Researcher: This site is crowded with lysines and arginines, with a small nonpolar patch among them, so a binder has to deal with charge and shape together. The target is small ribosomal subunit protein bS20, and the binder is a 94-residue minibinder.

The target sequence is: MANHKSAQKRIRQTKTRTERNRYYKTRIKNIVRDLREAVLNKDVAKAQEALKIANKELHKYVSKGILKKNTAARKVSRLNASVKKIAQSA

The starting design, our first reference, is: HIHGPDLTPEERREREEAIAILETIHRILYELDEALFLALYATVTALQETPESAGGRREELRRMIRILRAAMRTVKRMIKEVEDEIKRLELELE

Modelled complex:
Amino acid sequence: MANHKSAQKRIRQTKTRTERNRYYKTRIKNIVRDLREAVLNKDVAKAQEALKIANKELHKYVSKGILKKNTAARKVSRLNASVKKIAQSA
Amino acid sequence: HIHGPDLTPEERREREEAIAILETIHRILYELDEALFLALYATVTALQETPESAGGRREELRRMIRILRAAMRTVKRMIKEVEDEIKRLELELE
């Protein structure tokens, strides 16, 4: 009897966590897309703003345990390099 | 999904092995997406550096950009398909 209630609670908790992770995954994808388009357009101001947002959101996800620290660091580094390219060439 | 508790140890191991393969494919697809973006960036940059008087080369570069963007859309669709299959298998293991 006790195992049935614990299993139901675990199912609800797993479902909620999955929905939260899907939200953050989609938000990261949108931020990266926006940054990449700014980089393609050589729009330094937009790219720098998008990088600031990406850095803030990725750091937040690490502190929430949604994303591993090293994974976030690699993502930020690649995004920063892209923005740096257009900022230095401008 | 209610299949997880009914799996034999062999059936569970098979799903775990399939997930591991799919995770490898997922990683490869993400690296391909990054490589395609770098190629797109280089092609866009080449177009911006090509004089308007070189119309034939500019048209070739525009065609390459369309191809690269289409390839990136395809890779993103493949990533979603792999992610969906991993999730389906994970539900069977619950």
């Amino acid at each position: 009897m006790a195992n049935h209630k614990s299993a139901q609670k675990r199912i609800r908790q797993t479902k909620t966590r999955t929905e939260r992770n899907r939200y953050y995954k989609t938000r990261i994808k949108n931020i990266v897309r926006d940054l990449r388009e700014a980089v393609l357009n050589k729009d330094v101001a937009k790219a720098q703003e998008a990088l600031k947002i990406a850095n803030k959101e990725l750091h937040k996800y690490v502190s929430k345990g949604i994303l591993k620290k090293n994974t976030a660091a690699r993502k930020v580094s690649r995004l920063n390099a892209s923005v740096k390219k257009i900022a230095q060439s401008a | 999904h209610i299949h997880g508790p009914d799996l034999t140890p062999e059936e569970r191991r098979e799903r775990e092995e399939a997930i591991a393969i799919l995770e490898t494919i997922h990683r490869i697809l993400y690296e391909l997406d990054e490589a395609l973006f770098l190629a797109l960036y280089a092609t866009v940059t080449a177009l911006q550096e090509t004089p308007e008087s070189a119309g034939g080369r500019r048209e070739e570069l525009r065609r390459m950009i369309r191809i690269l963007r289409a390839a990136m859309r395809t890779v993103k669709r493949m990533i979603k398909e792999v992610e969906d299959e991993i999730k389906r298998l994970e539900l069977e293991l619950e």

Modeller: All the structures and binding effects here come from computation, not measurement. Each variant is compared with the reference, the best design so far. Edits are always in the binder, and I identify target residues as such.

Researcher: What does E34P do in helix 1?

Modeller: It is predicted to be strongly deleterious. E34 forms a salt bridge with target R36, and with proline the binder has no reliable placement. Proline removes the charge and a backbone hydrogen bond donor, so it probably disturbs the helix too.

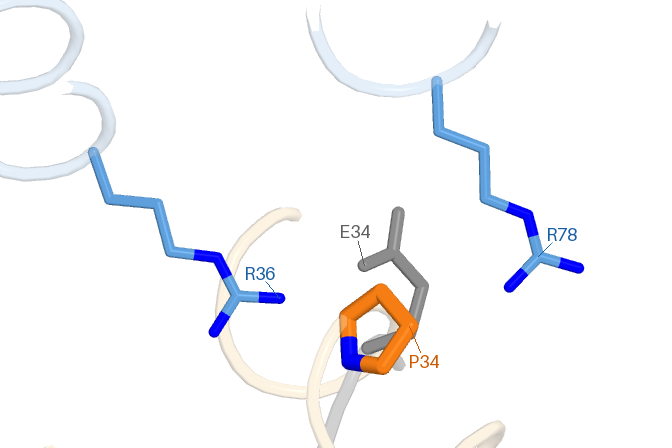
E34P laid onto the reference pose, with the old side chain gray, the new one orange, and target R36 and R78 blue. Dashes in these pictures mark polar contacts in a single prediction; the discussion ignores those that don't recur across predictions.

Researcher: And E94Q, at the binder's tail?

Modeller: That is predicted to be neutral. The glutamate only grazes target T14 and the glutamine makes no lasting contact, so little seems to be at stake.

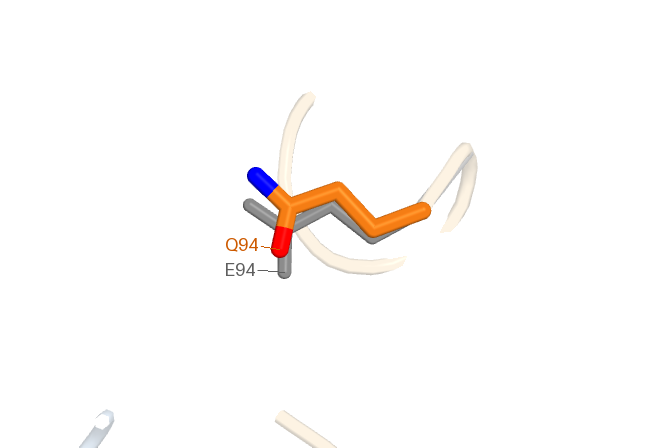
E94Q, with the old binder laid onto the new pose and no target residue near enough to draw.

Researcher: What about F37Y in helix 1?

Modeller: This variant is a far poorer predicted binder. F37 rests against target R36, V39 and L40, whereas the tyrosine version has no dependable pose. A hydroxyl can be costly to bury, but the contacts don't establish a cause.

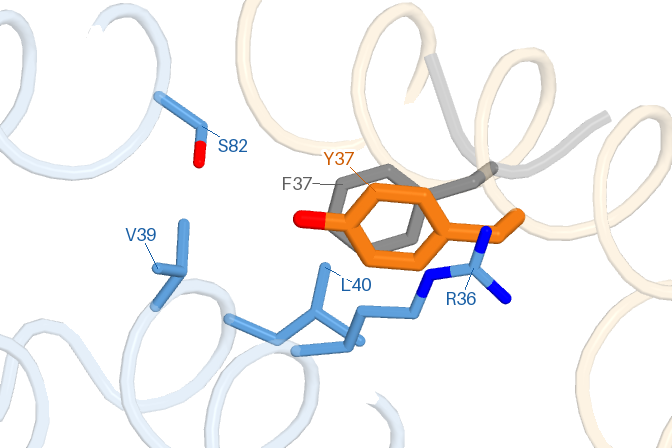
F37Y beside target R36, V39, L40 and S82.

Researcher: How does the charge reversal E31K fare?

Modeller: It is predicted to impair binding severely. E31, in helix 1, pairs with target R78. Lysine presumably turns that attraction into repulsion, and no convincing complex emerges.

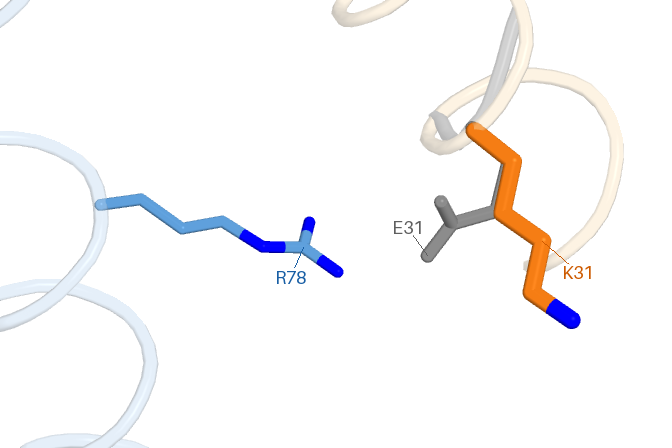
E31K laid onto the reference pose, near target R78.

Researcher: And R69H, over in helix 2?

Modeller: That is predicted to be very harmful. R69 makes a salt bridge with target E37, and without it the binder's position is uncertain. Histidine is shorter and mostly uncharged, so it probably cannot keep that pairing.

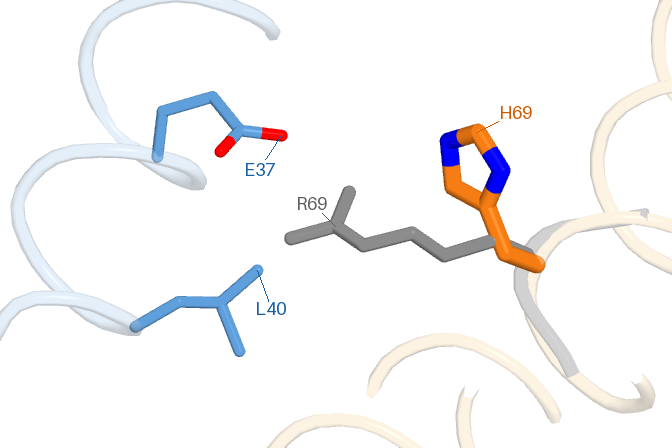
R69H laid onto the reference pose, near target E37 and L40.

Researcher: What if F37Y comes with K87F in helix 2?

Modeller: Together they are predicted to boost binding greatly, and this variant becomes the reference. Y37 still lies against target R36 and L40, giving up V39 and adding a hydrogen bond to target S82. Where K87 sits near the like charge of target R22, F87 lies across target R17, T18 and N21, plausibly replacing repulsion with packing. Elsewhere, binder I2 meets target T14, binder E23 pairs with target K68, and binder E83 leans on target K25. Since F37Y alone is predicted to be harmful, K87F looks important, though the two may cooperate.

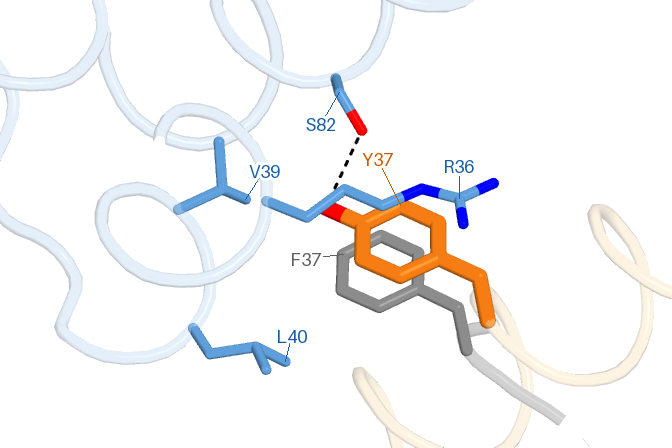
F37Y with target R36, V39, L40 and S82 around it.

Researcher: From there, what does R27F do in helix 1?

Modeller: It is predicted to diminish binding. R27 is close to target R74, another positive charge, and phenylalanine packs there instead. However, binder I2, Y37 and E94 lose their respective contacts with target T14, S82 and R17, and binder K80 approaches the positive target R22. Those changes may outweigh any local relief.

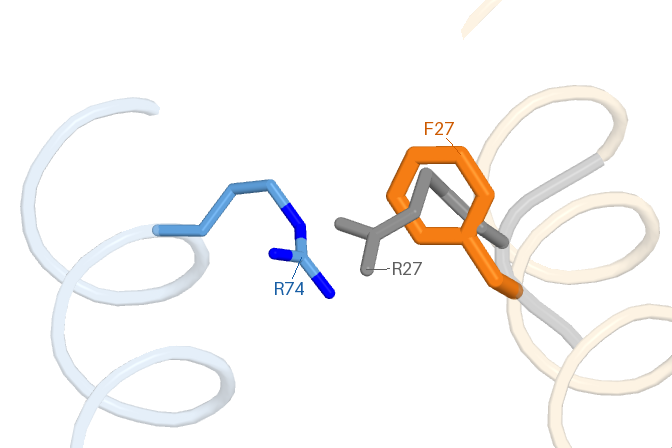
R27F next to target R74.

Researcher: And K80S in helix 2?

Modeller: It gives a better predicted binder and is carried forward. K80 has no stable partner, while S80 hydrogen bonds to target K25 through both backbone and side chain. A small, uncharged residue probably lets that lysine approach.

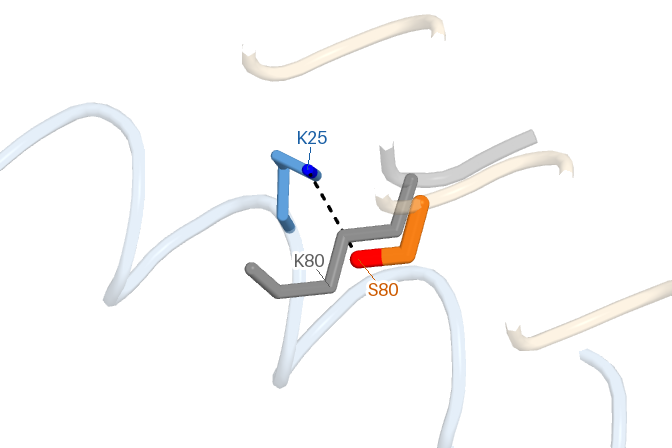
K80S next to target K25.

Researcher: What happens on restoring the phenylalanine with Y37F?

Modeller: That is predicted to be harmless, and the reference keeps Y37. Phenylalanine loses the hydrogen bond to target S82 but regains target V39. Either ring serves in this background, which suggests that K87F supplies the earlier gain.

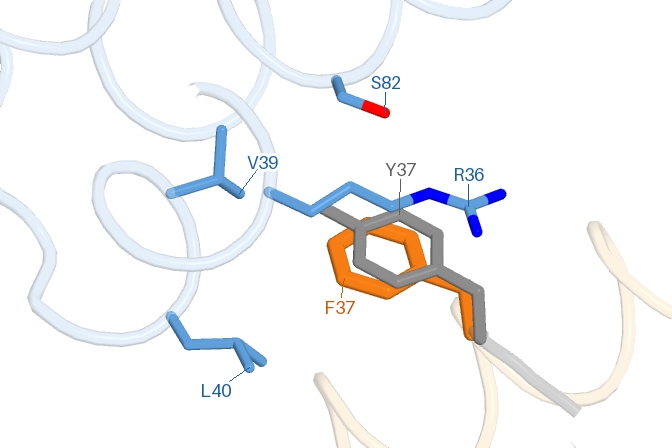
Y37F among target R36, V39, L40 and S82.

Researcher: How about T45E in helix 1?

Modeller: It is predicted to be deleterious. The threonine's hydrogen bond to target K42 becomes a salt bridge, but binder Q48 loses its hydrogen bonds to that lysine and to the backbone of target L40. Binder Y37 also lets go of target S82. The new pair seems not to repay the disrupted network.

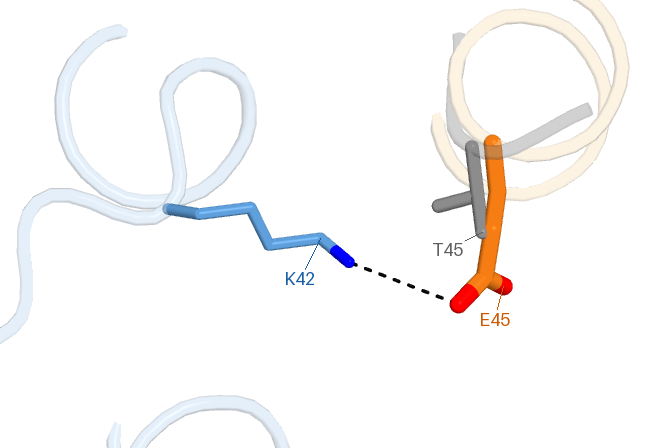
T45E beside target K42.

Researcher: And an acid at position 27, R27D?

Modeller: It is predicted to diminish binding sharply. Aspartate stays against target R74 and replaces the like-charge encounter with a salt bridge, while binder S80 loses a hydrogen bond to target K25. These contacts don't explain so large a drop.

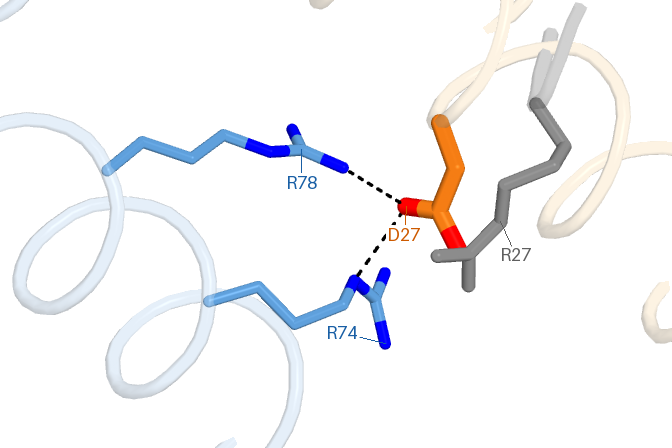
R27D with target R74 and R78.

Researcher: What do Y41E and V44D do together in helix 1?

Modeller: They make a much poorer predicted binder, with no trustworthy pose. In the reference, Y41 covers target V39, L40, K42, K85 and I86, and V44 touches target L40. Carboxylates are probably costly to bury on this nonpolar patch, though the pair doesn't separate their effects.

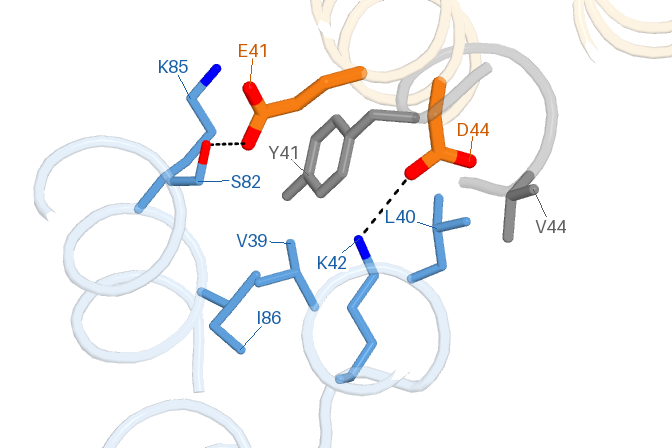
Y41E and V44D with target V39, L40, K42, S82, K85 and I86.

Researcher: And F87E combined with E94Q?

Modeller: The combination is predicted to be neutral, so the reference stands. The pose differs, however. Position 87 leaves target R17, T18 and N21 to touch target K68 and hydrogen bond to target T71, while position 94 loses its salt bridge with target R17. So this doesn't show that glutamate suits the ring's original site.

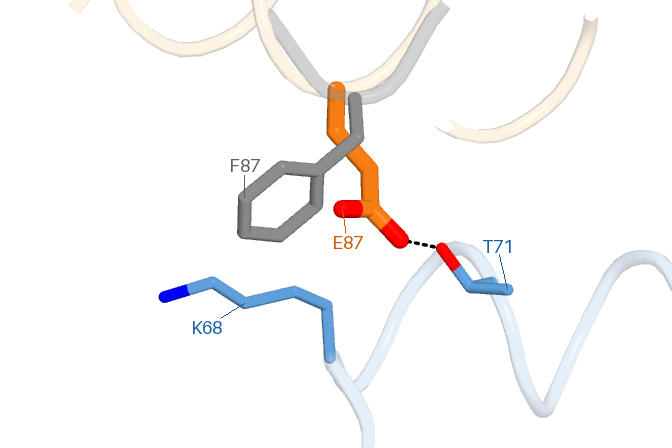
F87E near target K68 and T71, with the old binder laid onto the new pose.

Researcher: What about R27D with E31Y?

Modeller: That pair is predicted to be highly deleterious. D27 again pairs with target R74, while Y31 merely rests on target R78 where glutamate forms a salt bridge. Binder E23, E34 and Y37 lose their respective contacts with target K68, R78 and S82. R27D alone is already predicted to be very harmful, so the tyrosine's share is unclear.

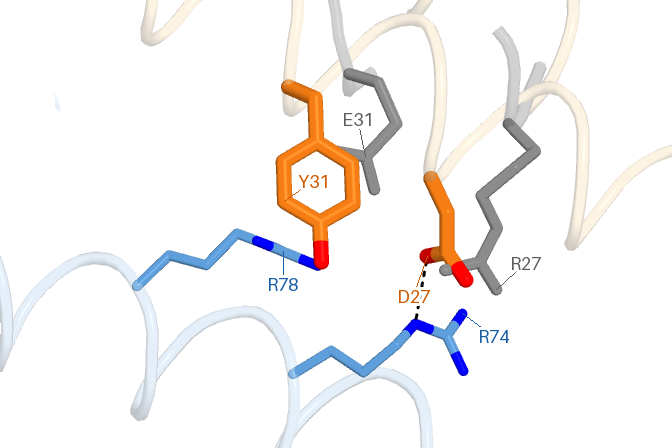
R27D and E31Y beside target R74 and R78.

Researcher: How does L91Q fare, late in helix 2?

Modeller: It is predicted to impair binding greatly. Leucine only brushes target T14, R17 and T18, and glutamine still brushes the first two. Farther off, binder Y37 and S80 lose hydrogen bonds to target S82 and K25, and binder R27 moves away from target R74. Leucine may help seat the helix, but the local contacts explain little.

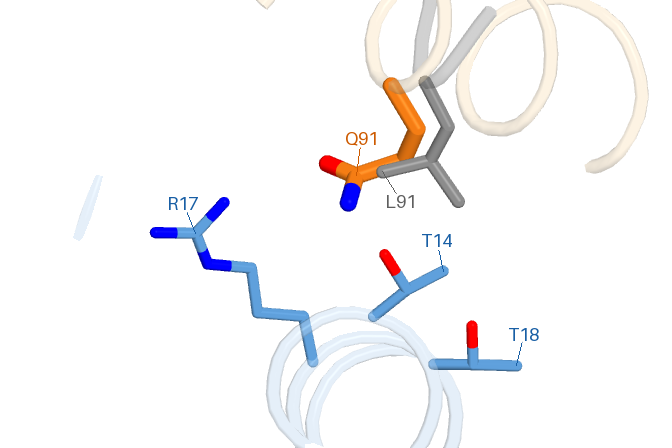
L91Q near target T14, R17 and T18.

Researcher: And Y30E in helix 1?

Modeller: It is predicted to improve binding, and it joins the reference. Tyrosine lies against target K75 and R78, whereas glutamate forms a salt bridge with that lysine. Charge pairing apparently suits this spot better, even though binder E31 loses its bridge to target R78.

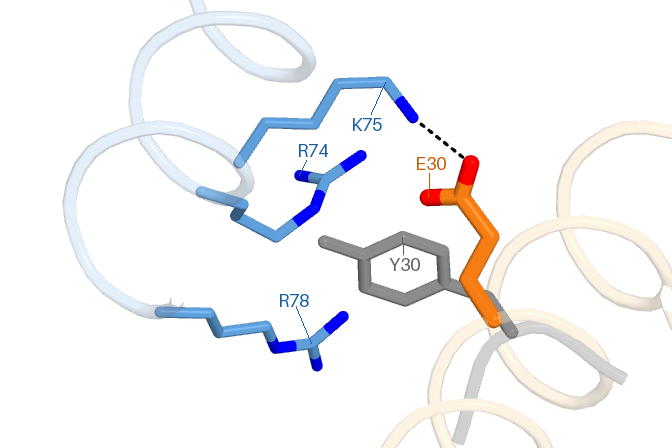
Y30E with target R74, K75 and R78.

Researcher: What does Y41Q do?

Modeller: It is predicted to be severely harmful. The ring spanning target V39, L40, K42, K85 and I86 is gone, and no reliable pose remains. Glutamine adds no charge, so losing the broad aromatic surface seems damaging in itself.

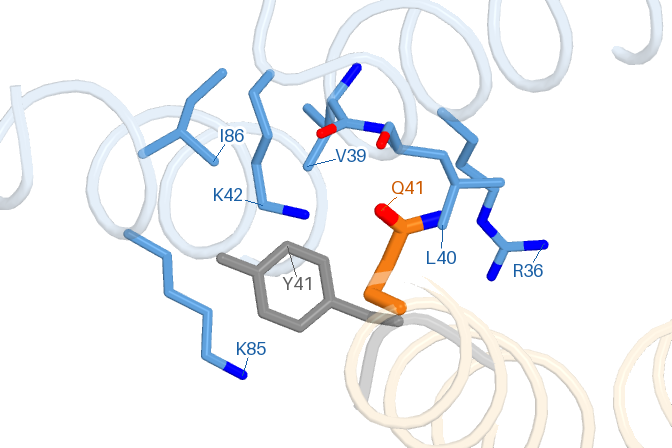
Y41Q laid onto the reference pose, with target R36, V39, L40, K42, K85 and I86.

Researcher: And Q48D with K76D, one in each helix?

Modeller: They are predicted to be neutral together and are not kept. Position 48 trades hydrogen bonds to target L40 and K42 for a salt bridge with the latter. Position 76 leaves the like charge of target R36 and pairs with target K29. Binder S80 switches from target K25 to K29, and binder E83 loses its bridge to target K25, so gains and losses may cancel.

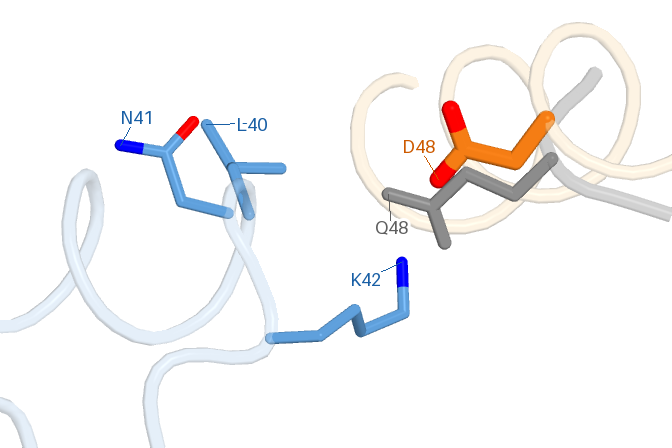
Q48D beside target L40, N41 and K42.

Researcher: Which design comes out best overall?

Modeller: The one carrying Y30E, F37Y, K80S and K87F. It is a far better predicted binder than the start, with a confidently modelled interface.

Its sequence is: HIHGPDLTPEERREREEAIAILETIHRILEELDEALYLALYATVTALQETPESAGGRREELRRMIRILRAAMRTVKRMISEVEDEIFRLELELE

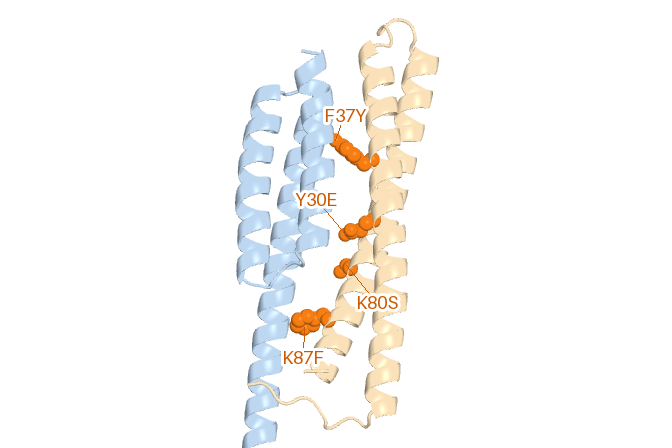
The final complex, with the target pale blue, the binder pale orange and side chains that differ from the start as orange spheres.

Researcher: So what does this target want from a binder?

Modeller: The predictions favor a nonpolar core flanked by matched charges. Binder Y41 and an aromatic ring at 37, supported by binder L40 and V44, cover the patch around target V39 and L40. Tyrosine at 37 is tolerated only in variants that also replace K87. On helix 2, they favor phenylalanine at 87, leucine at 91 and a small hydrogen bonding residue at 80. Acids at binder 30 and 34 meet target K75 and R36, arginine at 69 meets target E37, and the uncharged binder T45 and Q48 hold target K42.

They disfavor proline at 34, lysine at 31, histidine at 69, and glutamine at 41 or 91. They also caution against adding acids simply because the target is basic. At binder 27 and 45, a new salt bridge comes with lost hydrogen bonds elsewhere and weaker predicted binding, so each charge pair has to be judged with the whole interface.